The target was sporulation protein YabP from Bacillota, or possibly one domain of it.

Target sequence: MNDDLANLGQNIILEDRSKLSISGVEQVDNFNENTISLGTVRGGITIKGEDLNISKLNLEDGNVIIDGTINSITYINKEATGGKGGGFLGKMFK

Starting minibinder sequence: DEEELTEAEKEVIEIVKKNYPNFPDMSIDEAIEAVQNLLEQFKGDPKIQIALIEMIFALKKMK

Co-folded model of the target and the binder:
Amino acid sequence: MNDDLANLGQNIILEDRSKLSISGVEQVDNFNENTISLGTVRGGITIKGEDLNISKLNLEDGNVIIDGTINSITYINKEATGGKGGGFLGKMFK
Amino acid sequence: DEEELTEAEKEVIEIVKKNYPNFPDMSIDEAIEAVQNLLEQFKGDPKIQIALIEMIFALKKMK
């Protein structure tokens, strides 16, 4: 019962314009101190800001916590930004 | 799937091999945990963190 609400869709929580929590993240496509681009279950999200840093990544929930100054959060209609990692992992295993 | 690796990606491969020489023998869950530990060590270096996060999500897709 108490877990049912936690499984409802994607949550975006912004605290004090400095701590941003996003659930349902499947990939991080690009990030630097001014821009973070995420691939999520609800489409792409672009975050603009200052001194952005990913402070925590919870793989069990797909939750990403971003610290910094948040200027904007924009959903974009970009699909399937994945595809990185195959060659990356190949170097690690053979 | 032929892909050129960035300098950060090459650096991360070296870091993983250095800190976890048994990485190819790890289970997927163990590998994810190892890379997450490295992610915390490199807080403040966004290029390295991006590559580590990419590796984590790629490992997660293998489960």
């Amino acid at each position: 019962m108490n877990d049912d609400l936690a499984n409802l869709g994607q949550n975006i929580i912004l605290e004090d314009r400095s701590k941003l929590s996003i659930s349902g993240v499947e990939q991080v496509d690009n990030f630097n101190e001014n821009t973070i681009s995420l691939g999520t279950v609800r489409g792409g999200i672009t975050i603009k800001g200052e001194d952005l840093n990913i402070s925590k990544l919870n793989l069990e929930d797909g939750n990403v916590i971003i610290d910094g100054t948040i200027n904007s959060i924009t959903y974009i209609n970009k699909e399937a930004t994945g595809g990185k990692g195959g060659g990356f992992l190949g170097k690690m295993f053979k | 799937d032929e892909e050129e690796l960035t300098e950060a990606e090459k650096e991360v491969i070296e870091i993983v091999k250095k800190n976890y020489p048994n990485f190819p023998d790890m289970s997927i869950d163990e590998a994810i945990e190892a890379v997450q530990n490295l992610l915390e060590q490199f807080k403040g270096d966004p290029k390295i963190q991006i590559a580590l996060i990419e590796m984590i999500f790629a490992l997660k897709k293998m489960k």

All structures and effects on binding described here came from computation, not from experiment.

## Mutant 1

In simulations of the complex, the Leu39Phe mutant was predicted to bind about as favorably as the parent sequence, here the starting design. The edit placed an aromatic ring in the binder's second helix, but neither version adopted a reliable pose on the target, and it was not kept.

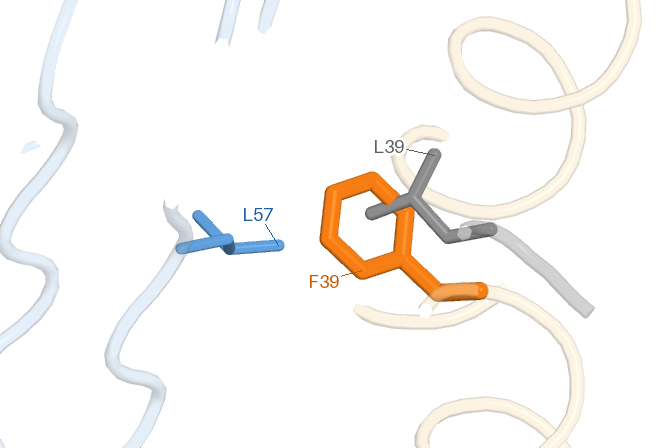
Leu39Phe beside target Leu57, with the old side chain in gray, the new one in orange and the target in blue. In every panel, a dashed line is a polar contact in that particular model; the description keeps to bonds found in a majority of the models.

## Mutant 2

Introducing Gly44Thr, Ile56Met, Ala58Met and Met62Leu produced a decline in predicted binding. The first edit replaced a flexible loop glycine, and the others reshaped the nonpolar side chains of the third helix. With no dependable pose before or after, contacts could not explain the decline.

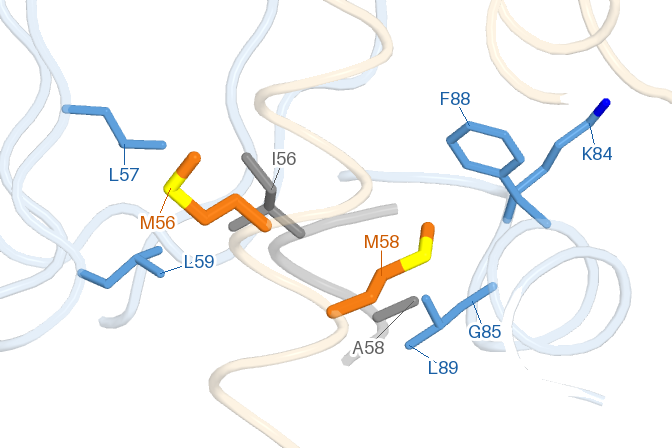
Ala58Met and Ile56Met near target Leu57, Leu59, Phe88 and Leu89.

## Mutant 3

When Lys63Gln was included, the binder was predicted to track the parent sequence closely. Removing the positive side-chain charge from its last residue left the binding mode unresolved, and the starting design remained the parent sequence.

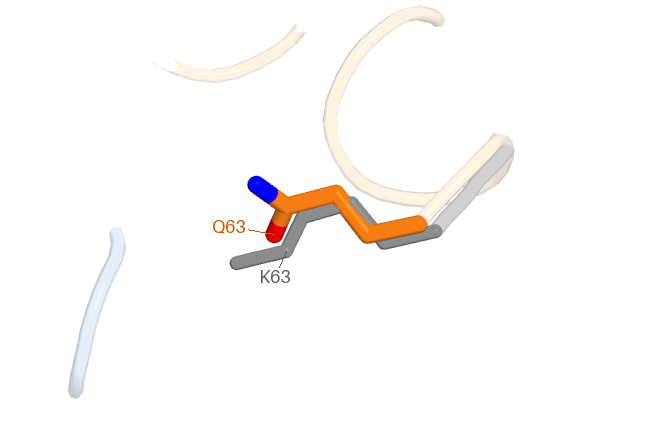
Lys63Gln, with no target residue near enough to be drawn.

## Mutant 4

With Leu5Met, Glu9Asp and Phe57Ile introduced, the modelled affinity fell. These edits altered the N-terminal loop, shortened an acidic side chain in the first helix and removed a ring from the third. Neither binder could be placed reliably, so the cause remained unclear.

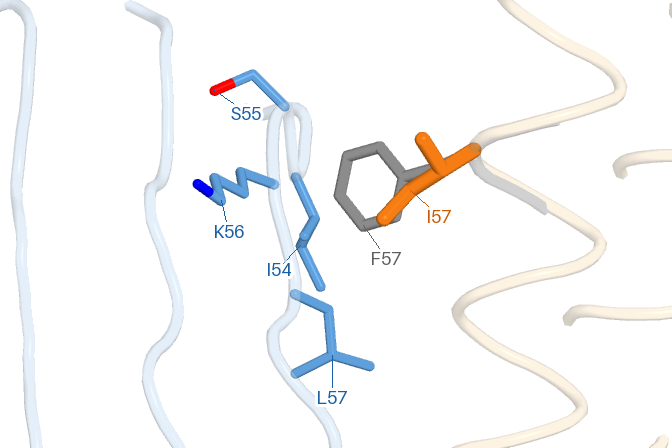
Phe57Ile near target Ile54, Ser55, Lys56 and Leu57, with the old binder superposed on the new pose.

## Mutant 5

Next came Leu39Phe, Lys43Gln and Ile56Leu, and predicted affinity improved. A well-defined complex emerged for the first time. The binder's Phe39 lay against target Ile54 and Lys56, its loop residue Gln43 formed a hydrogen bond with target Asn53, and its Leu56, in the third helix, met target Leu57 and Leu59.

Nonpolar side chains thus covered a largely nonpolar stretch, while an amide paired with an amide. Because Leu39Phe alone had changed little, the gain presumably required at least one of the other edits. This mutant became the parent sequence.

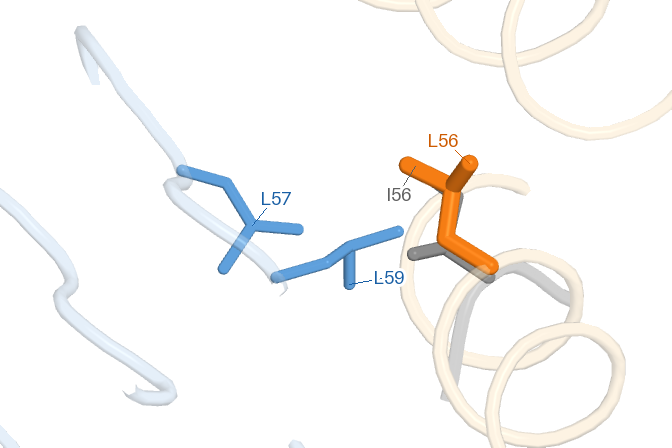
Ile56Leu beside target Leu57 and Leu59.

## Mutant 6

In simulations, the mutant carrying Glu2Leu, Leu5Gln and Glu9Val was predicted to bind less favorably than the parent sequence. Previously, binder Glu2 had grazed target Lys91, Leu5 had rested against target Phe88 and Lys91, and Glu9 had met target Phe88. None of the replacements held a stable contact, suggesting that the binder's N-terminal region had loosened from this target helix.

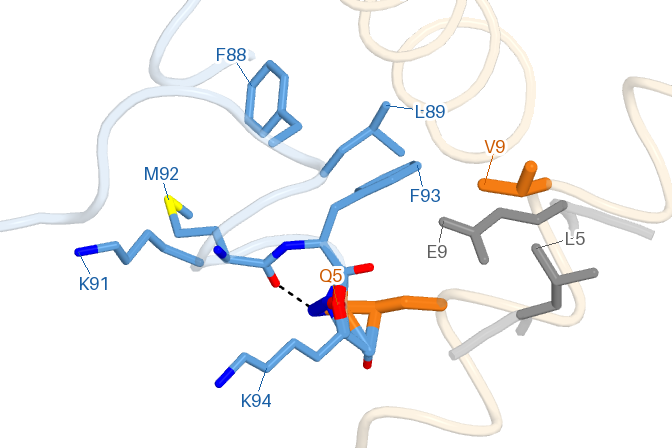
Leu5Gln and Glu9Val near target Phe88, Lys91 and Met92, with the old binder superposed on the new pose.

## Mutant 7

Introducing Leu5Asn, Phe39Lys, Pro46Asn and Leu59Ile led to a decline in computed binding, and the pose became uncertain. All four binder positions had been at the interface: Leu5 on target Phe88 and Lys91, Phe39 on target Ile54 and Lys56, Pro46 on target Phe31, and Leu59 on target Leu89 and Phe93. A lysine facing target Lys56 may have been repelled, but its effect was not isolated.

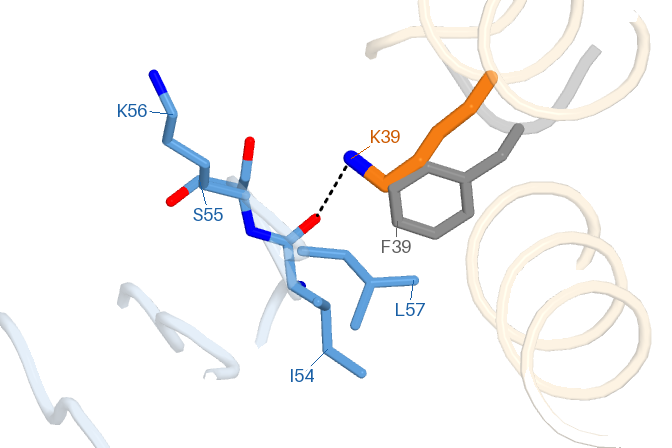
Phe39Lys beside target Ile54, Ser55, Lys56 and Leu57.

## Mutant 8

When Lys17Leu, Ile32Leu, Phe39Met and Pro46Met were included, the binder was expected to underperform the parent sequence. Its Leu17 preserved contact with target Met92, Leu32 engaged target Leu59 more fully, and Met46 reached beyond target Phe31 to Asn32 and Glu33.

However, binder Met39 only brushed target Ile54 and Leu57, and the hydrogen bond from Gln43 to target Asn53 disappeared. Binder Ile50 also left target Asn30, and Ile53 shifted from target Leu57 to Phe31. Losses along the target's strands plausibly outweighed the gains.

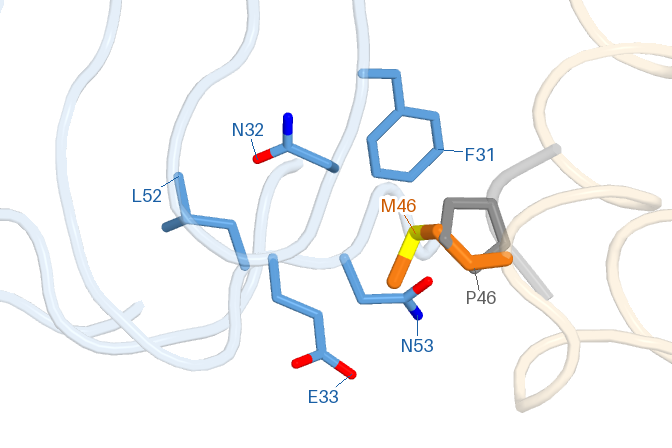
Pro46Met near target Phe31, Asn32, Glu33 and Asn53.

## Mutant 9

With Met26Ala, Pro46Lys and Ile50Gln introduced, predicted affinity held steady. Binder loop position 26 lost a marginal contact with target Phe93. In the third helix, Lys46 added target Asn32, Glu33 and Asn53 to the existing contact with Phe31, whereas Gln50 kept target Phe31 but gave up Val28 and Asn30. Binder Ile53 also reached target Phe31. Gains and losses may have cancelled, and the edits were not retained.

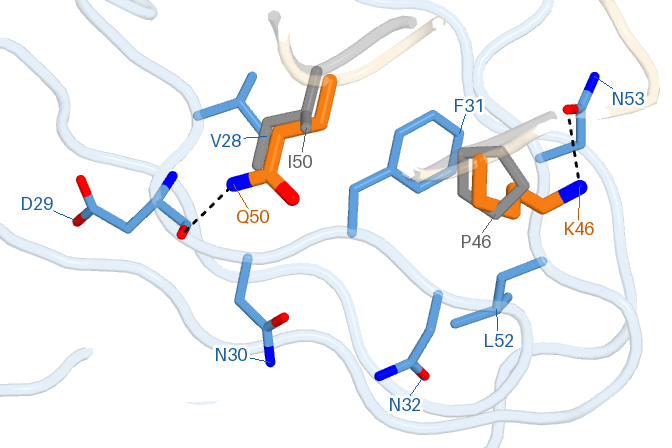
Pro46Lys and Ile50Gln near target Val28, Asn30, Phe31, Asn32 and Asn53.

## Mutant 10

Glu9Asp, Phe39Ser and Phe57Ser followed, and modelled affinity worsened sharply. Binder Phe57 had spanned target Val25, Glu26, Gln27, Leu57 and Leu59, while Phe39 had covered target Ile54 and Lys56, and Glu9 had met target Phe88. No reliable pose survived. Small, polar serines cannot bury the surface that phenyl rings do, which probably mattered, although the edits were not tested separately.

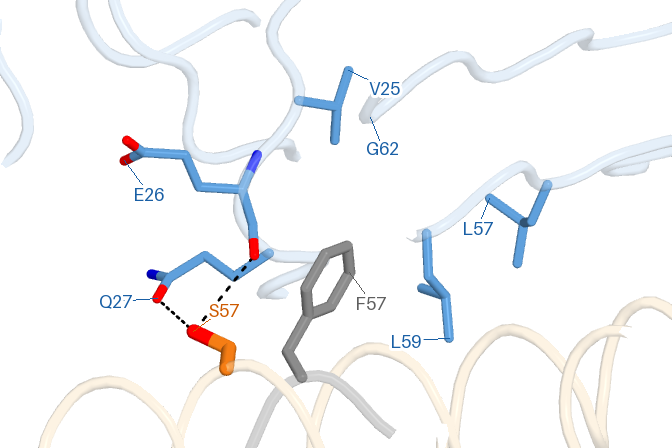
Phe57Ser near target Val25, Glu26, Gln27, Leu57 and Leu59.

## Mutant 11

In simulations of the complex, the Ala51Val mutant was predicted to bind more favorably than the parent sequence. Alanine at this third-helix position had scarcely reached target Phe88, whereas valine sat against it. The added methyl groups probably filled a nonpolar gap, and the edit was carried forward.

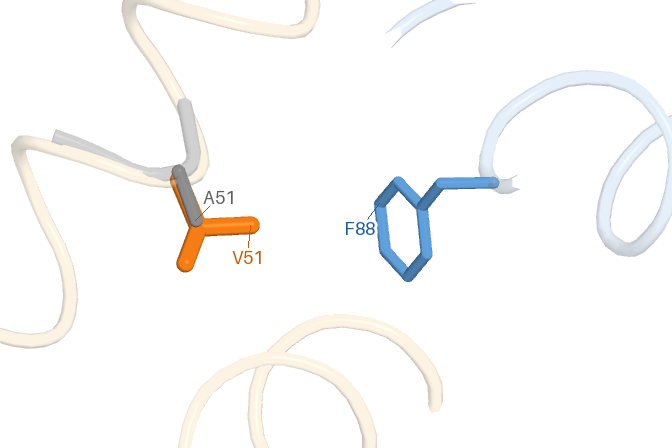
Ala51Val beside target Phe88.

## Mutant 12

Introducing Asp1Ser gave an improvement in predicted binding. The binder's N-terminal aspartate had only skimmed target Lys91, and serine made no persistent contact, so the contacts did not explain the gain. The edit joined the parent sequence.

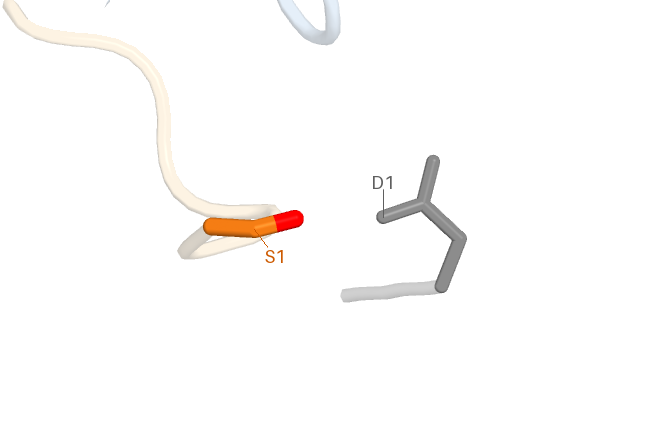
Asp1Ser, with the old binder superposed on the new pose and no target residue near enough to be drawn.

## Mutant 13

When Ile32Met, Ile53Ser and Lys61Ala were included, the binder was predicted to fall far short of the parent sequence. Its Ile53, in the third helix, had nestled among target Val28, Ile54 and Leu57, but serine made only glancing contact with Val28 and Leu57. Binder Phe39 also lost target Ser55 and Lys56, and Ile50 lost target Val28, although Met62 gained target Phe93. Since binder positions 32 and 61 had made little or no contact, the vacated hydrophobic site was the likeliest cause.

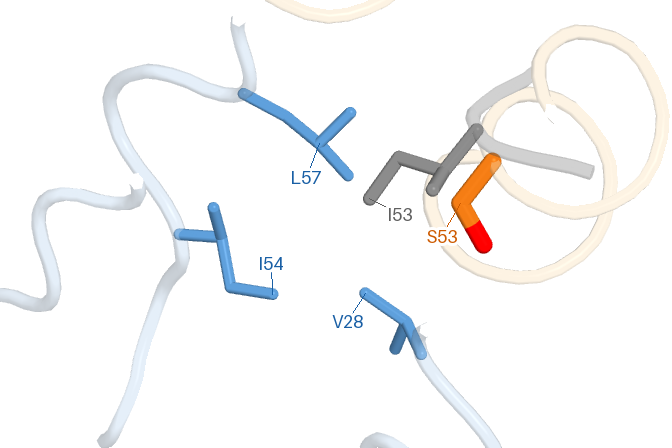
Ile53Ser among target Val28, Ile54 and Leu57.

## Mutant 14

With Ile13Val, Lys17Arg, Pro24Leu and Ile50Leu introduced, computed affinity rose. In the binder's first helix, position 13 exchanged target Phe88 for Phe93 while keeping Met92, and position 17 still had no stable partner. Binder loop residue Leu24 maintained contact with target Phe93, and Leu50 retained target Val28 and Phe31 but not Asn30.

Elsewhere, binder Leu5 and Val12 gained target Met92, Val16 moved from target Met92 to Phe93, and Leu5 and Val51 left target Phe88. This shift toward Met92 and Phe93 may have improved the hydrophobic fit, though no single edit could be credited. All four were carried forward.

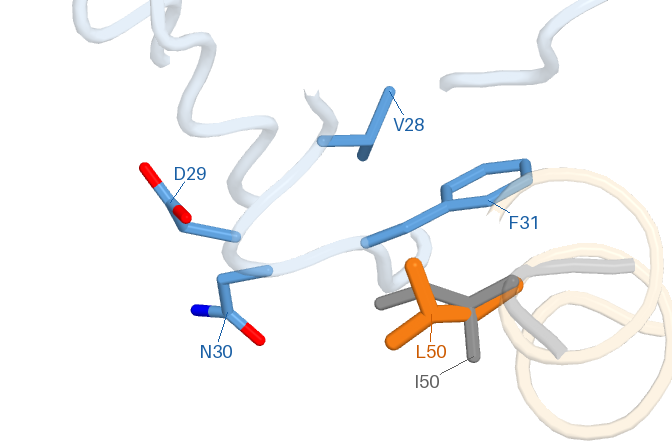
Ile50Leu beside target Val28, Asp29, Asn30 and Phe31.

## Mutant 15

Ile53Tyr was then tested alone, and predicted affinity worsened greatly. Isoleucine had fitted against target Val28, Ile54 and Leu57, whereas the tyrosine mutant had no trustworthy pose. A bulky ring bearing a hydroxyl apparently suited this aliphatic site poorly. Together with the serine result, this suggested a need for a nonpolar side chain of intermediate size.

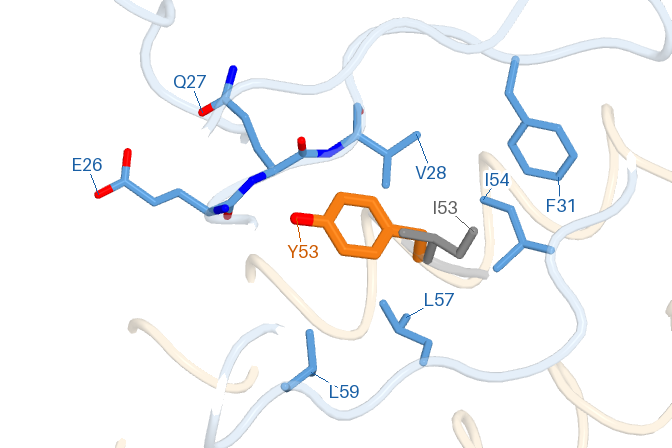
Ile53Tyr near target Val28, Phe31, Ile54 and Leu57.

## Mutant 16

In simulations, the mutant combining Glu3Gln, Gln49Val and Ile53Tyr was predicted to bind far less favorably than the parent sequence. Binder Gln3 turned a slight contact with target Lys91 into a backbone hydrogen bond, Val49 stayed on target Phe31, and Tyr53 added that same residue to the isoleucine's former partners. Binder Leu50 gained target Asn30, and Lys63 formed a salt bridge with target Glu60.

Binder Phe39, however, lost target Ile54, Ser55 and Lys56. The tyrosine may have been accommodated only by lifting Phe39 off this strand, a cost the new contacts did not appear to repay.

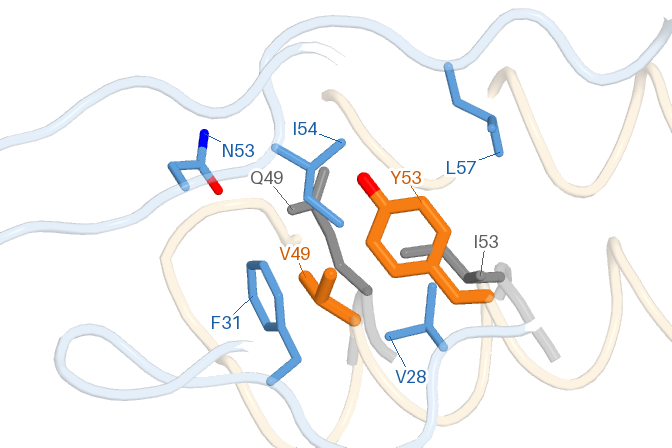
Ile53Tyr and Gln49Val near target Val28, Phe31, Asn53, Ile54 and Leu57.

## Mutant 17

Introducing Lys61Arg produced no appreciable shift in modelled binding. This third-helix lysine had made faint contact with target Lys84, and arginine added an equally faint one with target Glu26. Conserving the charge at the rim of the interface seemed to matter little, and the edit was not kept.

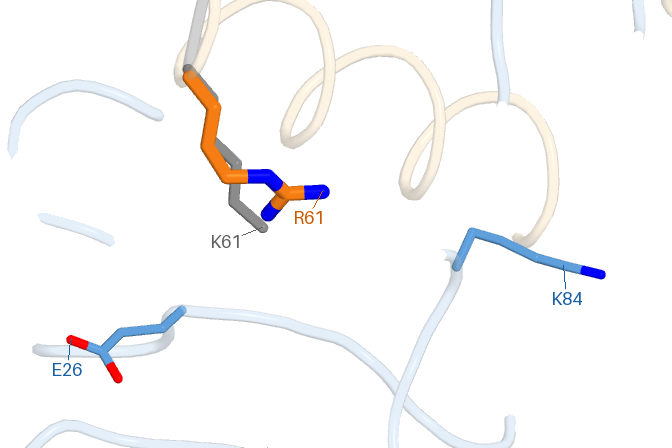
Lys61Arg near target Glu26 and Lys84.

## Final design and target preferences

The best design was mutant 14, which was predicted to bind far better than the starting sequence and had a confidently modelled interface. It carried Asp1Ser, Ile13Val, Lys17Arg, Pro24Leu, Leu39Phe, Lys43Gln, Ile50Leu, Ala51Val and Ile56Leu.

Final sequence: SEEELTEAEKEVVEIVRKNYPNFLDMSIDEAIEAVQNLFEQFQGDPKIQLVLIEMLFALKKMK

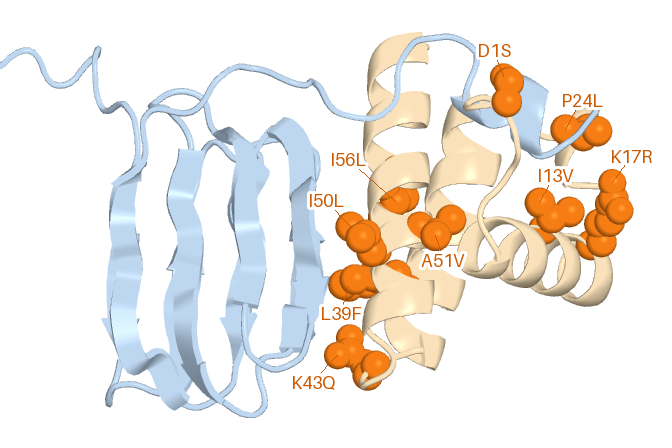
The final complex, with the target in pale blue, the binder in pale orange and side chains that differ from the start as orange spheres.

The predictions favored a largely hydrophobic third helix laid across the target's strands. Binder Leu50 covered target Val28 and Phe31, Ile53 fitted among target Val28, Ile54 and Leu57, and Leu56 and the aromatic Phe57 shared target Leu57 and Leu59. Alongside these, they favored a phenyl ring at binder position 39 against target Ile54 to Lys56, and an amide at position 43 to hydrogen-bond with target Asn53 and the Ser55 backbone. The target's C-terminal Leu89, Met92 and Phe93 were best served by nonpolar binder residues, including Leu5, Val13, Leu24, Val51, Met55 and Leu59.

The clearest edit to avoid was tyrosine at binder position 53. Evidence from combined edits also argued against serine at 53 or 57, polar residues at 5, and methionine, lysine or serine at 39. Overall, the predictions favored keeping the binder's Phe39, Ile53 and Phe57 closely seated over adding contacts at the periphery.